Student: The target is Group 1 truncated hemoglobin from Halobacteria: MAQSIYADIGGRDAVESVVSDFYDRMFADDDLTPYFDGVDKQALFAHQVQFISAVAGGPVEYDGDDMESAHDGMGITHEAFDRTAENLEAALRENDVPDEHVEAILDEVEALRDPVVEEDVEAPAGAV
The starting minibinder is: GPPPEISPAEALIYGVLAFLSIAYLIYKAKQVTSPEEREKLRERRLRVAKFYRKLSKAAGELFEAEVDRIL

Predicted starting complex, target first:
Amino acid sequence: MAQSIYADIGGRDAVESVVSDFYDRMFADDDLTPYFDGVDKQALFAHQVQFISAVAGGPVEYDGDDMESAHDGMGITHEAFDRTAENLEAALRENDVPDEHVEAILDEVEALRDPVVEEDVEAPAGAV
Amino acid sequence: GPPPEISPAEALIYGVLAFLSIAYLIYKAKQVTSPEEREKLRERRLRVAKFYRKLSKAAGELFEAEVDRIL
């Protein structure tokens, strides 16, 4: 893989730093905390690093209908999505990822909002 | 030539989405009290796992293992 995220971010150690920083921010985010109550954070972090490594460089065999179908009715709010995107941006910038790569990554995240977020799923009384 | 590949940026994003999917399933599993809602969560797990298996077999297995531990 000639142009991998590892090269764009500064190698595997840098990707692990971004992922660690992102999850620290996610776990500390008061709007998201209920999602993670009871979670073994270290095990989840290790698992997610393996996930990203397993996906990178694989063939594209999906389409937008597959993505939407997989996440239809998930109930993630726009606010939870916003918090996630902001935490990812902060992790990328804290680890000195160049602005052009940060922006490209966040643009791809934004493209996933509509398939993932279920508008008007009521999280009524102040839930996320 | 080889087929189009999942870019590194896409891989990071799919990891974030898998994380969100797991967090959602944990959150909903704590709220679900009816057999009907529990079956809907099980069906969702299977749909999401099928998607991640299209990205890679290992990714789908990692997702399933994490969700099975929680649900």
């Amino acid at each position: 893989m000639a142009q991998s995220i590892y090269a764009d971010i500064g190698g595997r150690d840098a990707v692990e730093s971004v992922v660690s920083d992102f999850y620290d921010r996610m776990f500390a985010d008061d709007d998201l905390t209920p999602y993670f109550d009871g979670v073994d954070k270290q095990a989840l972090f290790a698992h997610q690093v393996q996930f990203i490594s397993a996906v990178a460089g694989g063939p594209v065999e999906y389409d937008g209908d597959d993505m939407e179908s997989a996440h239809d009715g998930m109930g993630i709010t726009h606010e939870a999505f916003d918090r996630t995107a902001e935490n990812l941006e902060a992790a990328l910038r804290e680890n000195d990822v160049p602005d052009e790569h940060v922006e490209a990554i966040l643009d791809e995240v934004e493209a996933l909002r509509d398939p993932v977020v279920e508008e008007d799923v009521e999280a009524p009384a102040g839930a996320v | 030539g080889p087929p189009p590949e999942i870019s590194p940026a896409e891989a990071l994003i799919y990891g974030v989405l898998a994380f969100l999917s797991i967090a959602y399933l944990i959150y909903k599993a704590k709220q679900v009290t009816s057999p009907e809602e529990r079956e809907k969560l099980r069906e969702r797990r299977l749909r999401v796992a099928k998607f991640y298996r299209k990205l890679s077999k290992a990714a789908g297995e990692l997702f399933e293992a994490e969700v099975d531990r929680i649900l």

Tutor: Every structure and binding outcome here comes from computation, not measurement.

Student: What is the predicted impact of p.Tyr52Met on binding strength?

Tutor: It decreases. Binder helix 2 loses an aromatic ring and a hydroxyl, but neither design docks reliably, so contacts cannot say why. The starting sequence remains the template, our best so far.

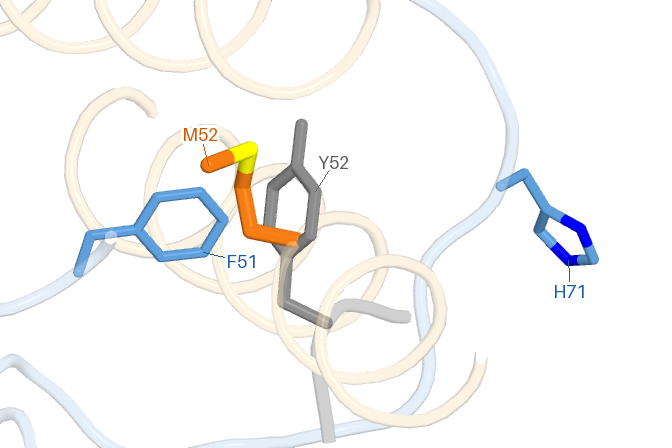
Substitution p.Tyr52Met, old side chain gray and new orange, with target Phe51 and His71 in blue. Only one of the repeated predictions is pictured each time, with dashes for its possible hydrogen bonds; some don't hold up in repeat predictions, and the text doesn't count them.

Student: How does p.Tyr24Asn + p.Tyr52Arg look?

Tutor: Poor; predicted binding deteriorates. Both binder rings give way to polar groups, perhaps costing hydrophobic surface, but the docking remains uncertain.

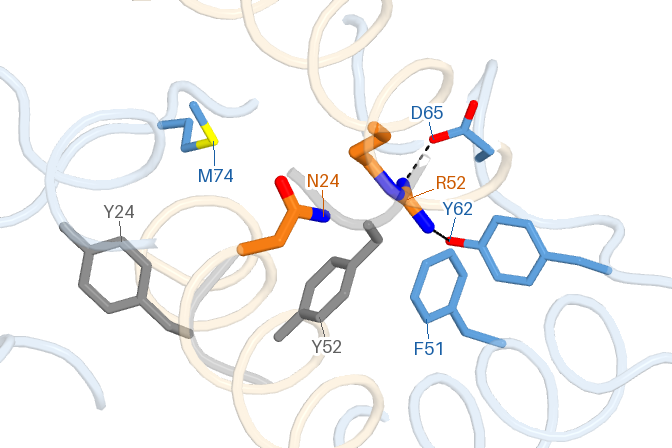
Substitutions p.Tyr24Asn + p.Tyr52Arg, the old binder overlaid on the new pose, with target Phe51, Tyr62, Asp65 and Met74.

Student: Does the p.Ala9Gln design bind more tightly in the model?

Tutor: No, about as tightly. The longer, polar side chain in helix 1 leaves the binder's placement unresolved, and the template stands.

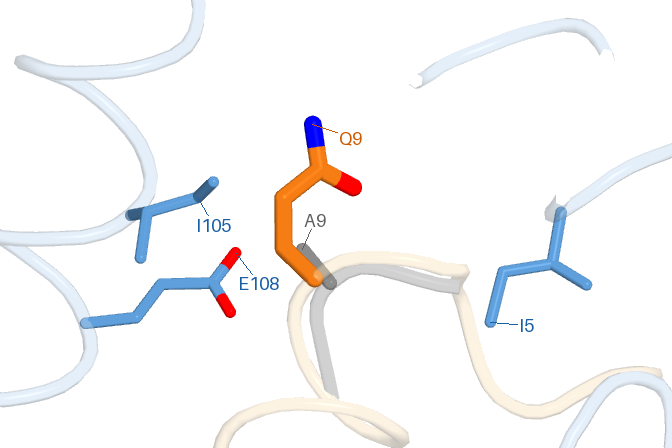
Substitution p.Ala9Gln with target Ile5, Ile105 and Glu108.

Student: Is p.Ile13Tyr + p.Tyr24Asn an upgrade or a downgrade?

Tutor: A predicted downgrade. Helix 1 gains one ring and loses another, with no trustworthy contacts to interpret. Both designs containing binder Asn24 fare worse, but neither isolates it.

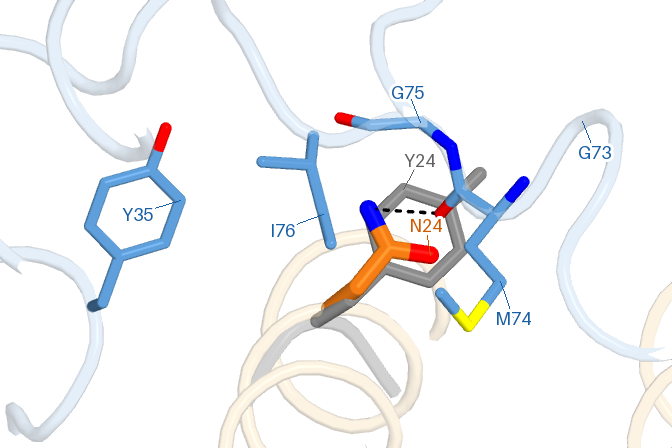
Substitution p.Tyr24Asn with target Tyr35, Met74 and Ile76.

Student: Should I expect p.Ala18Gln + p.Arg44Lys to change binding?

Tutor: Yes, expect a change for the better; this becomes the template. The binder now docks convincingly. Its Gln18, in helix 1, hydrogen-bonds to target His47 and Gln48 and rests against target Phe51. Its Lys44, in helix 2, only grazes target Asp72 and Met74. The amide, making bonds alanine's methyl cannot, seems the likelier contributor, though the substitutions are not separated.

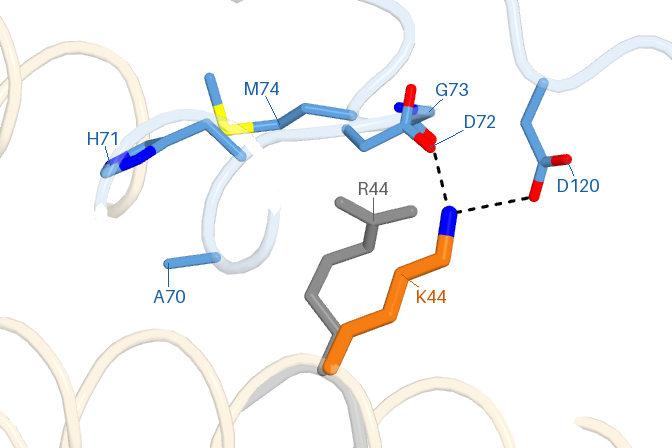
Substitution p.Arg44Lys with target Ala70, Asp72 and Met74.

Student: What does p.Ile13His + p.Val48Ala do to predicted binding?

Tutor: Very little, so neither is kept. Binder His13 retains isoleucine's contacts with target Glu108 and Val109 and adds Leu112. Binder position 48, now smaller, meets target Met74 instead of Ala70.

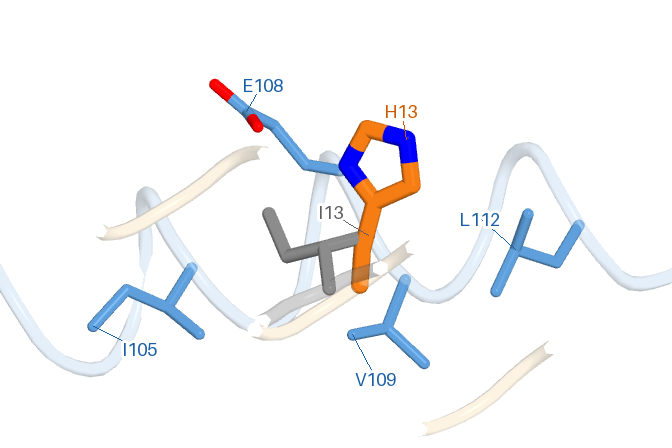
Substitution p.Ile13His with target Glu108, Val109 and Leu112.

Student: How does p.Pro8Val + p.Ser56Leu look?

Tutor: Poor; modelled binding weakens. Binder Pro8 sits against target Tyr6, whereas valine merely brushes Val15 and Ala56. In a binder loop, Leu56 reaches target Phe51 but cannot make serine's hydrogen bond to the target Ala54 backbone. Either loss could matter.

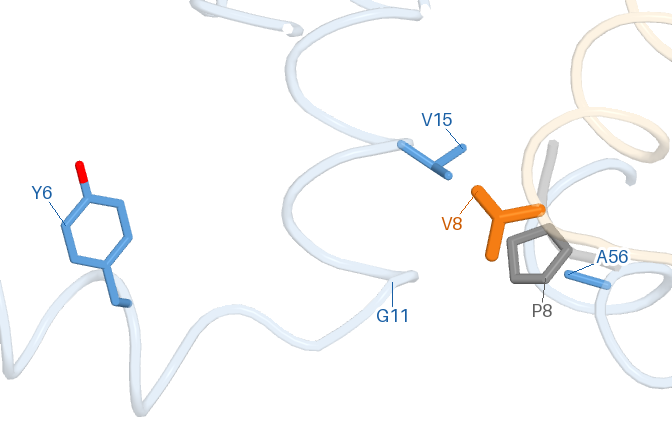
Substitution p.Pro8Val with target Tyr6, Val15 and Ala56.

Student: Is p.Ile6Pro + p.Glu66Leu predicted to bind more tightly than the template?

Tutor: No, less tightly, and the docking becomes uncertain. Binder Ile6 lies against target Val55 and Val60 and forms backbone hydrogen bonds with Gly57 and Gly58. Proline lacks a backbone NH, which could disrupt that pairing. However, binder Glu66, which meets target His47 from helix 3, changes too.

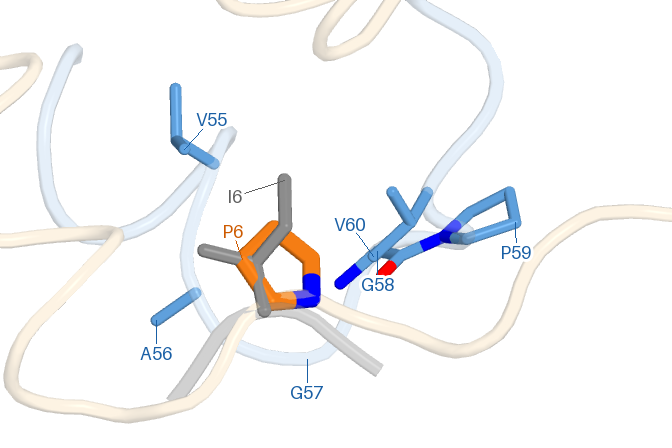
Substitution p.Ile6Pro, overlaid on the earlier pose, with target Val55 through Val60.

Student: Is p.Ile22His + p.Leu55Phe an upgrade or a downgrade?

Tutor: A large predicted downgrade, with no dependable placement left. In the template, binder Ile22 touches target Leu44, and binder Leu55 touches target Val55 and Tyr62. Rigid rings may fit poorly where these aliphatic side chains sit, but either could be responsible.

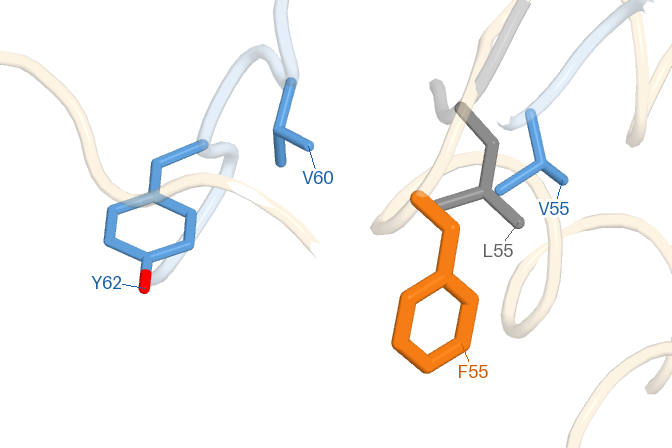
Substitution p.Leu55Phe with target Val55, Val60 and Tyr62.

Student: Should I expect p.Ser21Asp to leave binding intact or change it?

Tutor: Expect an improvement, giving a new template. In binder helix 1, serine scarcely reaches target Met74; aspartate contacts both Met74 and His71 and hydrogen-bonds to the histidine. Its longer reach and carboxylate probably suit that partner, even though binder Tyr52 loses its own bond to it.

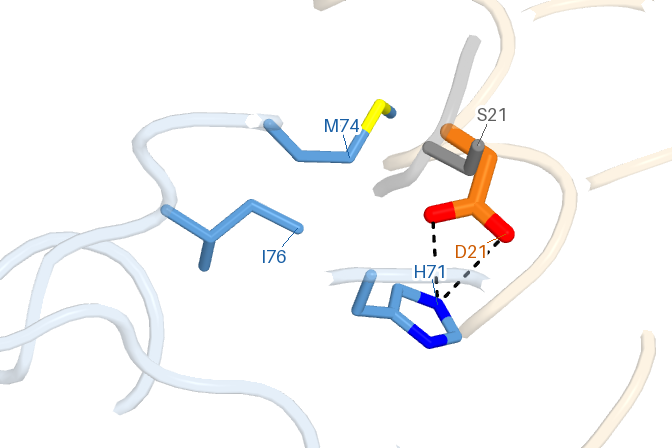
Substitution p.Ser21Asp with target His71, Met74 and Ile76.

Student: What is the impact of p.Ser56Phe?

Tutor: Computed binding strength decreases. The ring contacts target Val55, but the hydrogen bond to the target Ala54 backbone disappears, as do binder Lys28's bonds to the backbone of target Gly73 and Met74. Consistent with the leucine design, this loop seems to prefer a small hydrogen-bond donor.

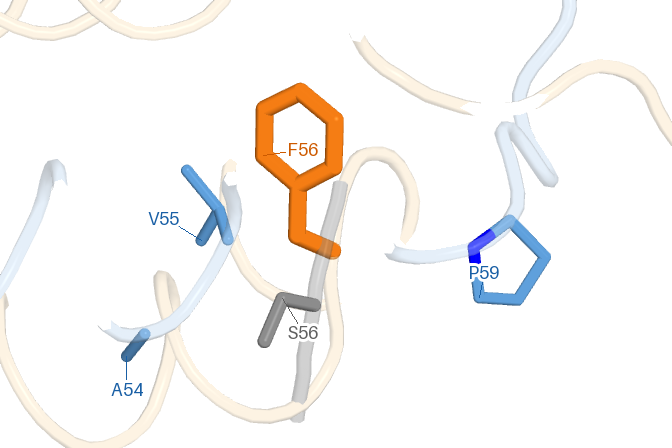
Substitution p.Ser56Phe with target Ala54, Val55 and Pro59.

Student: How does p.Phe19Gly + p.Ile26His look?

Tutor: Promising: predicted binding improves, and both helix 1 substitutions join the template. Binder Gly19 gives up extensive packing, including with target Phe22, Met26 and Phe36. Binder His26 keeps contact with target Val39 and adds a hydrogen bond to the backbone of Asp37, which also gains a salt bridge with binder Lys30. Removing the bulky ring might let the helix settle, or the polar gains might outweigh its loss.

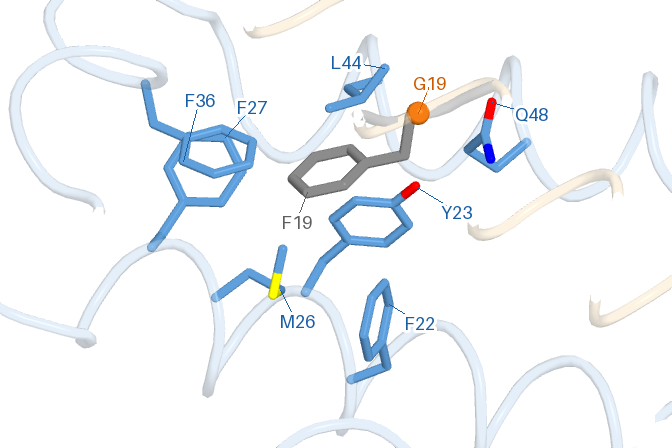
Substitution p.Phe19Gly with target Phe22, Tyr23, Met26, Phe36 and Gln48.

Student: Does p.Lys30Arg tighten modelled binding?

Tutor: No, it stays about as tight, so lysine remains. Either positive side chain forms the salt bridge with target Asp37, which may explain the tie.

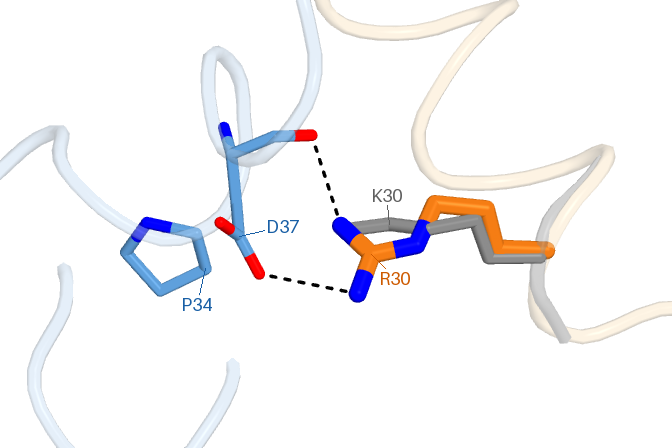
Substitution p.Lys30Arg with target Pro34 and Asp37.

Student: Is p.Ile13Trp an upgrade or a downgrade?

Tutor: Neither; a predicted sideways move. Tryptophan keeps target Val109 and trades Ile105 and Glu108 for Phe81, Thr84 and Leu112. There appears to be room for bulk but no reward, and isoleucine stays.

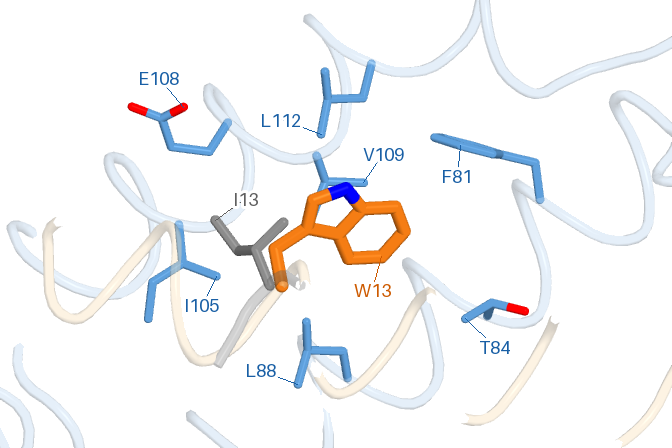
Substitution p.Ile13Trp with target Phe81, Thr84, Val109 and Leu112.

Student: Should I expect p.Ile6Lys + p.Ile22Glu to change binding?

Tutor: Yes, expect it to be far worse. Binder Lys6 retains target Val55 but loses the backbone pairing with Gly57 and Gly58. Binder Glu22 puts a charge beside hydrophobic target Leu44 and hydrogen-bonds to His47, while binder Gln18 loses its bond to that histidine. A loosened loop and competition for the histidine are both plausible causes.

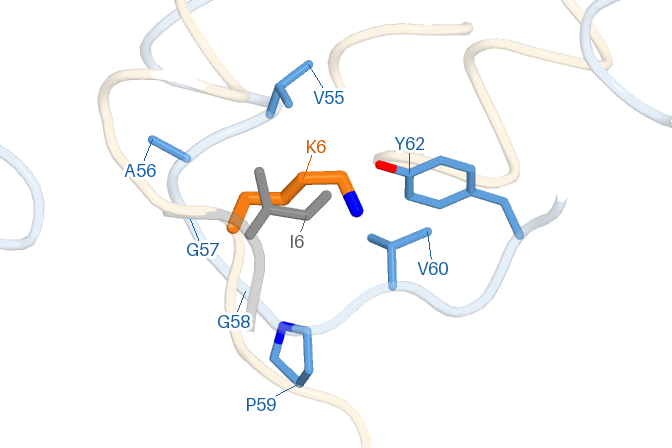
Substitution p.Ile6Lys with target Val55, Gly57, Gly58 and Val60.

Student: What is the impact of p.Ile22Leu + p.Tyr24Phe?

Tutor: Predicted binding strength increases, making this the template. Binder Phe24 keeps tyrosine's contacts with target Tyr35, Met74, Gly75 and Ile76 and adds Ala80, while binder Leu22 only skims target Leu44, His47 and Gln48. Shedding the hydroxyl may suit the ring's largely nonpolar surroundings, though neither substitution is tested alone.

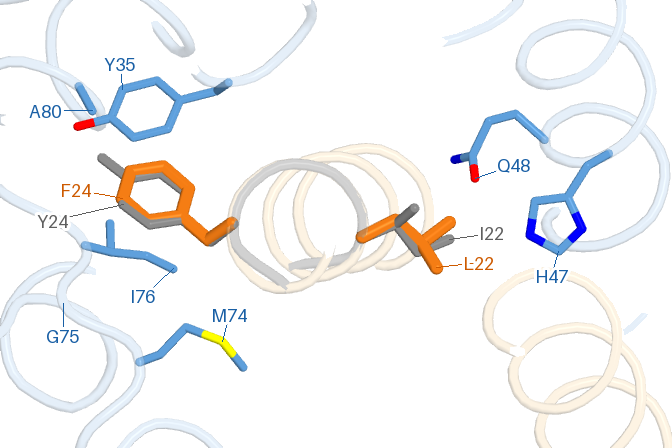
Substitutions p.Ile22Leu + p.Tyr24Phe with target Tyr35, His47, Gln48, Ile76 and Ala80.

Student: How does p.Arg69Leu look?

Tutor: Poor; computed binding declines. Arginine in binder helix 3 lightly touches target Ala43 and Leu44, and leucine makes no lasting contact. Binder Gly15 also loses its backbone hydrogen bond to target Gln48, but the local contacts explain little.

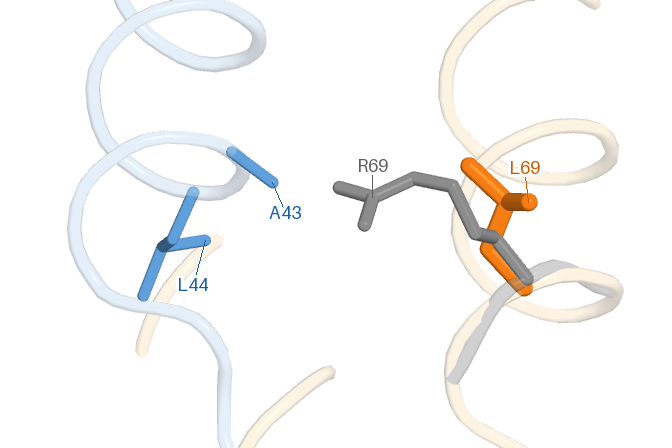
Substitution p.Arg69Leu with target Ala43 and Leu44.

Student: Is p.Glu5Pro + p.Arg47Lys predicted to bind more tightly?

Tutor: No, about equally, so the template holds. Binder Pro5 still meets target Gly57, and binder Lys47 remains at the fringe of target Ser69 and Ala70. Binder Pro4 loses its backbone bond to target Val60 without evident cost.

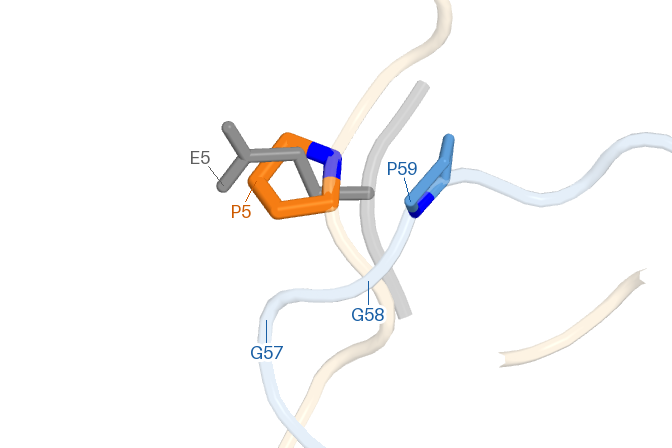
Substitution p.Glu5Pro with target Gly57, Gly58 and Pro59.

Student: Is p.Ile13Val an upgrade or a downgrade?

Tutor: Neither, by prediction, and it is not kept. The smaller valine holds target Glu108 and Val109 and exchanges Ile105 for Leu112, again suggesting a tolerant position.

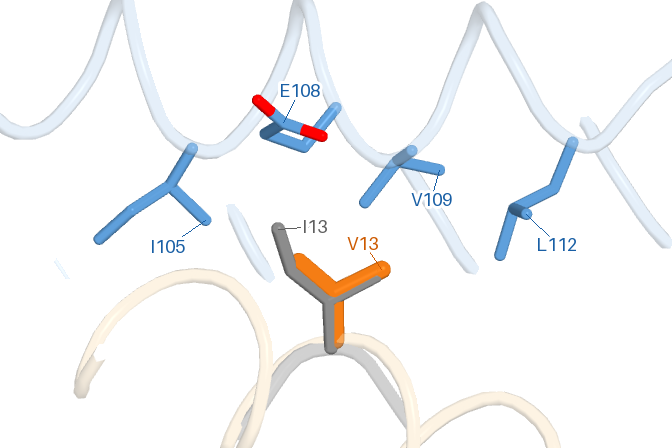
Substitution p.Ile13Val with target Ile105, Glu108, Val109 and Leu112.

Student: Which design is best overall?

Tutor: The one carrying p.Ala18Gln + p.Phe19Gly + p.Ser21Asp + p.Ile22Leu + p.Tyr24Phe + p.Ile26His + p.Arg44Lys, predicted to bind far better than the start: GPPPEISPAEALIYGVLQGLDLAFLHYKAKQVTSPEEREKLREKRLRVAKFYRKLSKAAGELFEAEVDRIL

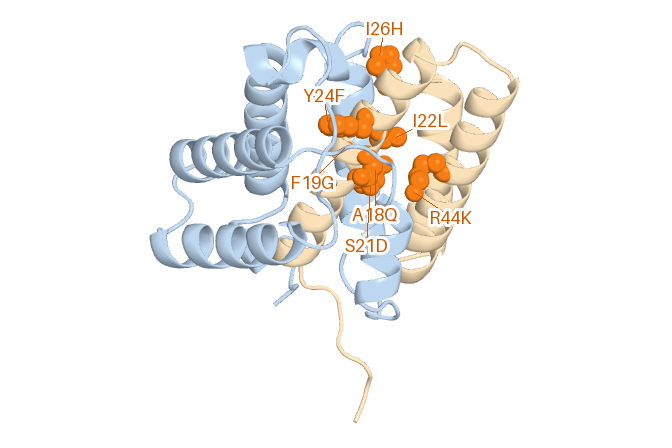
The final complex, target pale blue and binder pale orange, with side chains that differ from the start as orange spheres.

Student: What does this target want from a binder?

Tutor: The predictions favor a largely hydrophobic helix 1 with well-placed polar groups. Binder Asp21, facing target His71, has the clearest support. Paired substitutions support an amide at binder position 18 for target His47 and Gln48, glycine at 19 together with histidine at 26, and leucine at 22 together with phenylalanine at 24. A positive charge at binder position 30 complements target Asp37, while position 13 accepts several sizes.

Elsewhere on the binder, they favor keeping Ile6 with its backbone pairing, Tyr52 and Leu55 for packing, Ser56 for its hydrogen bond, and Arg69. They argue against bulky hydrophobes at 56 and, less certainly because these come in pairs, against proline or lysine at 6, histidine or glutamate at 22, asparagine at 24 and phenylalanine at 55.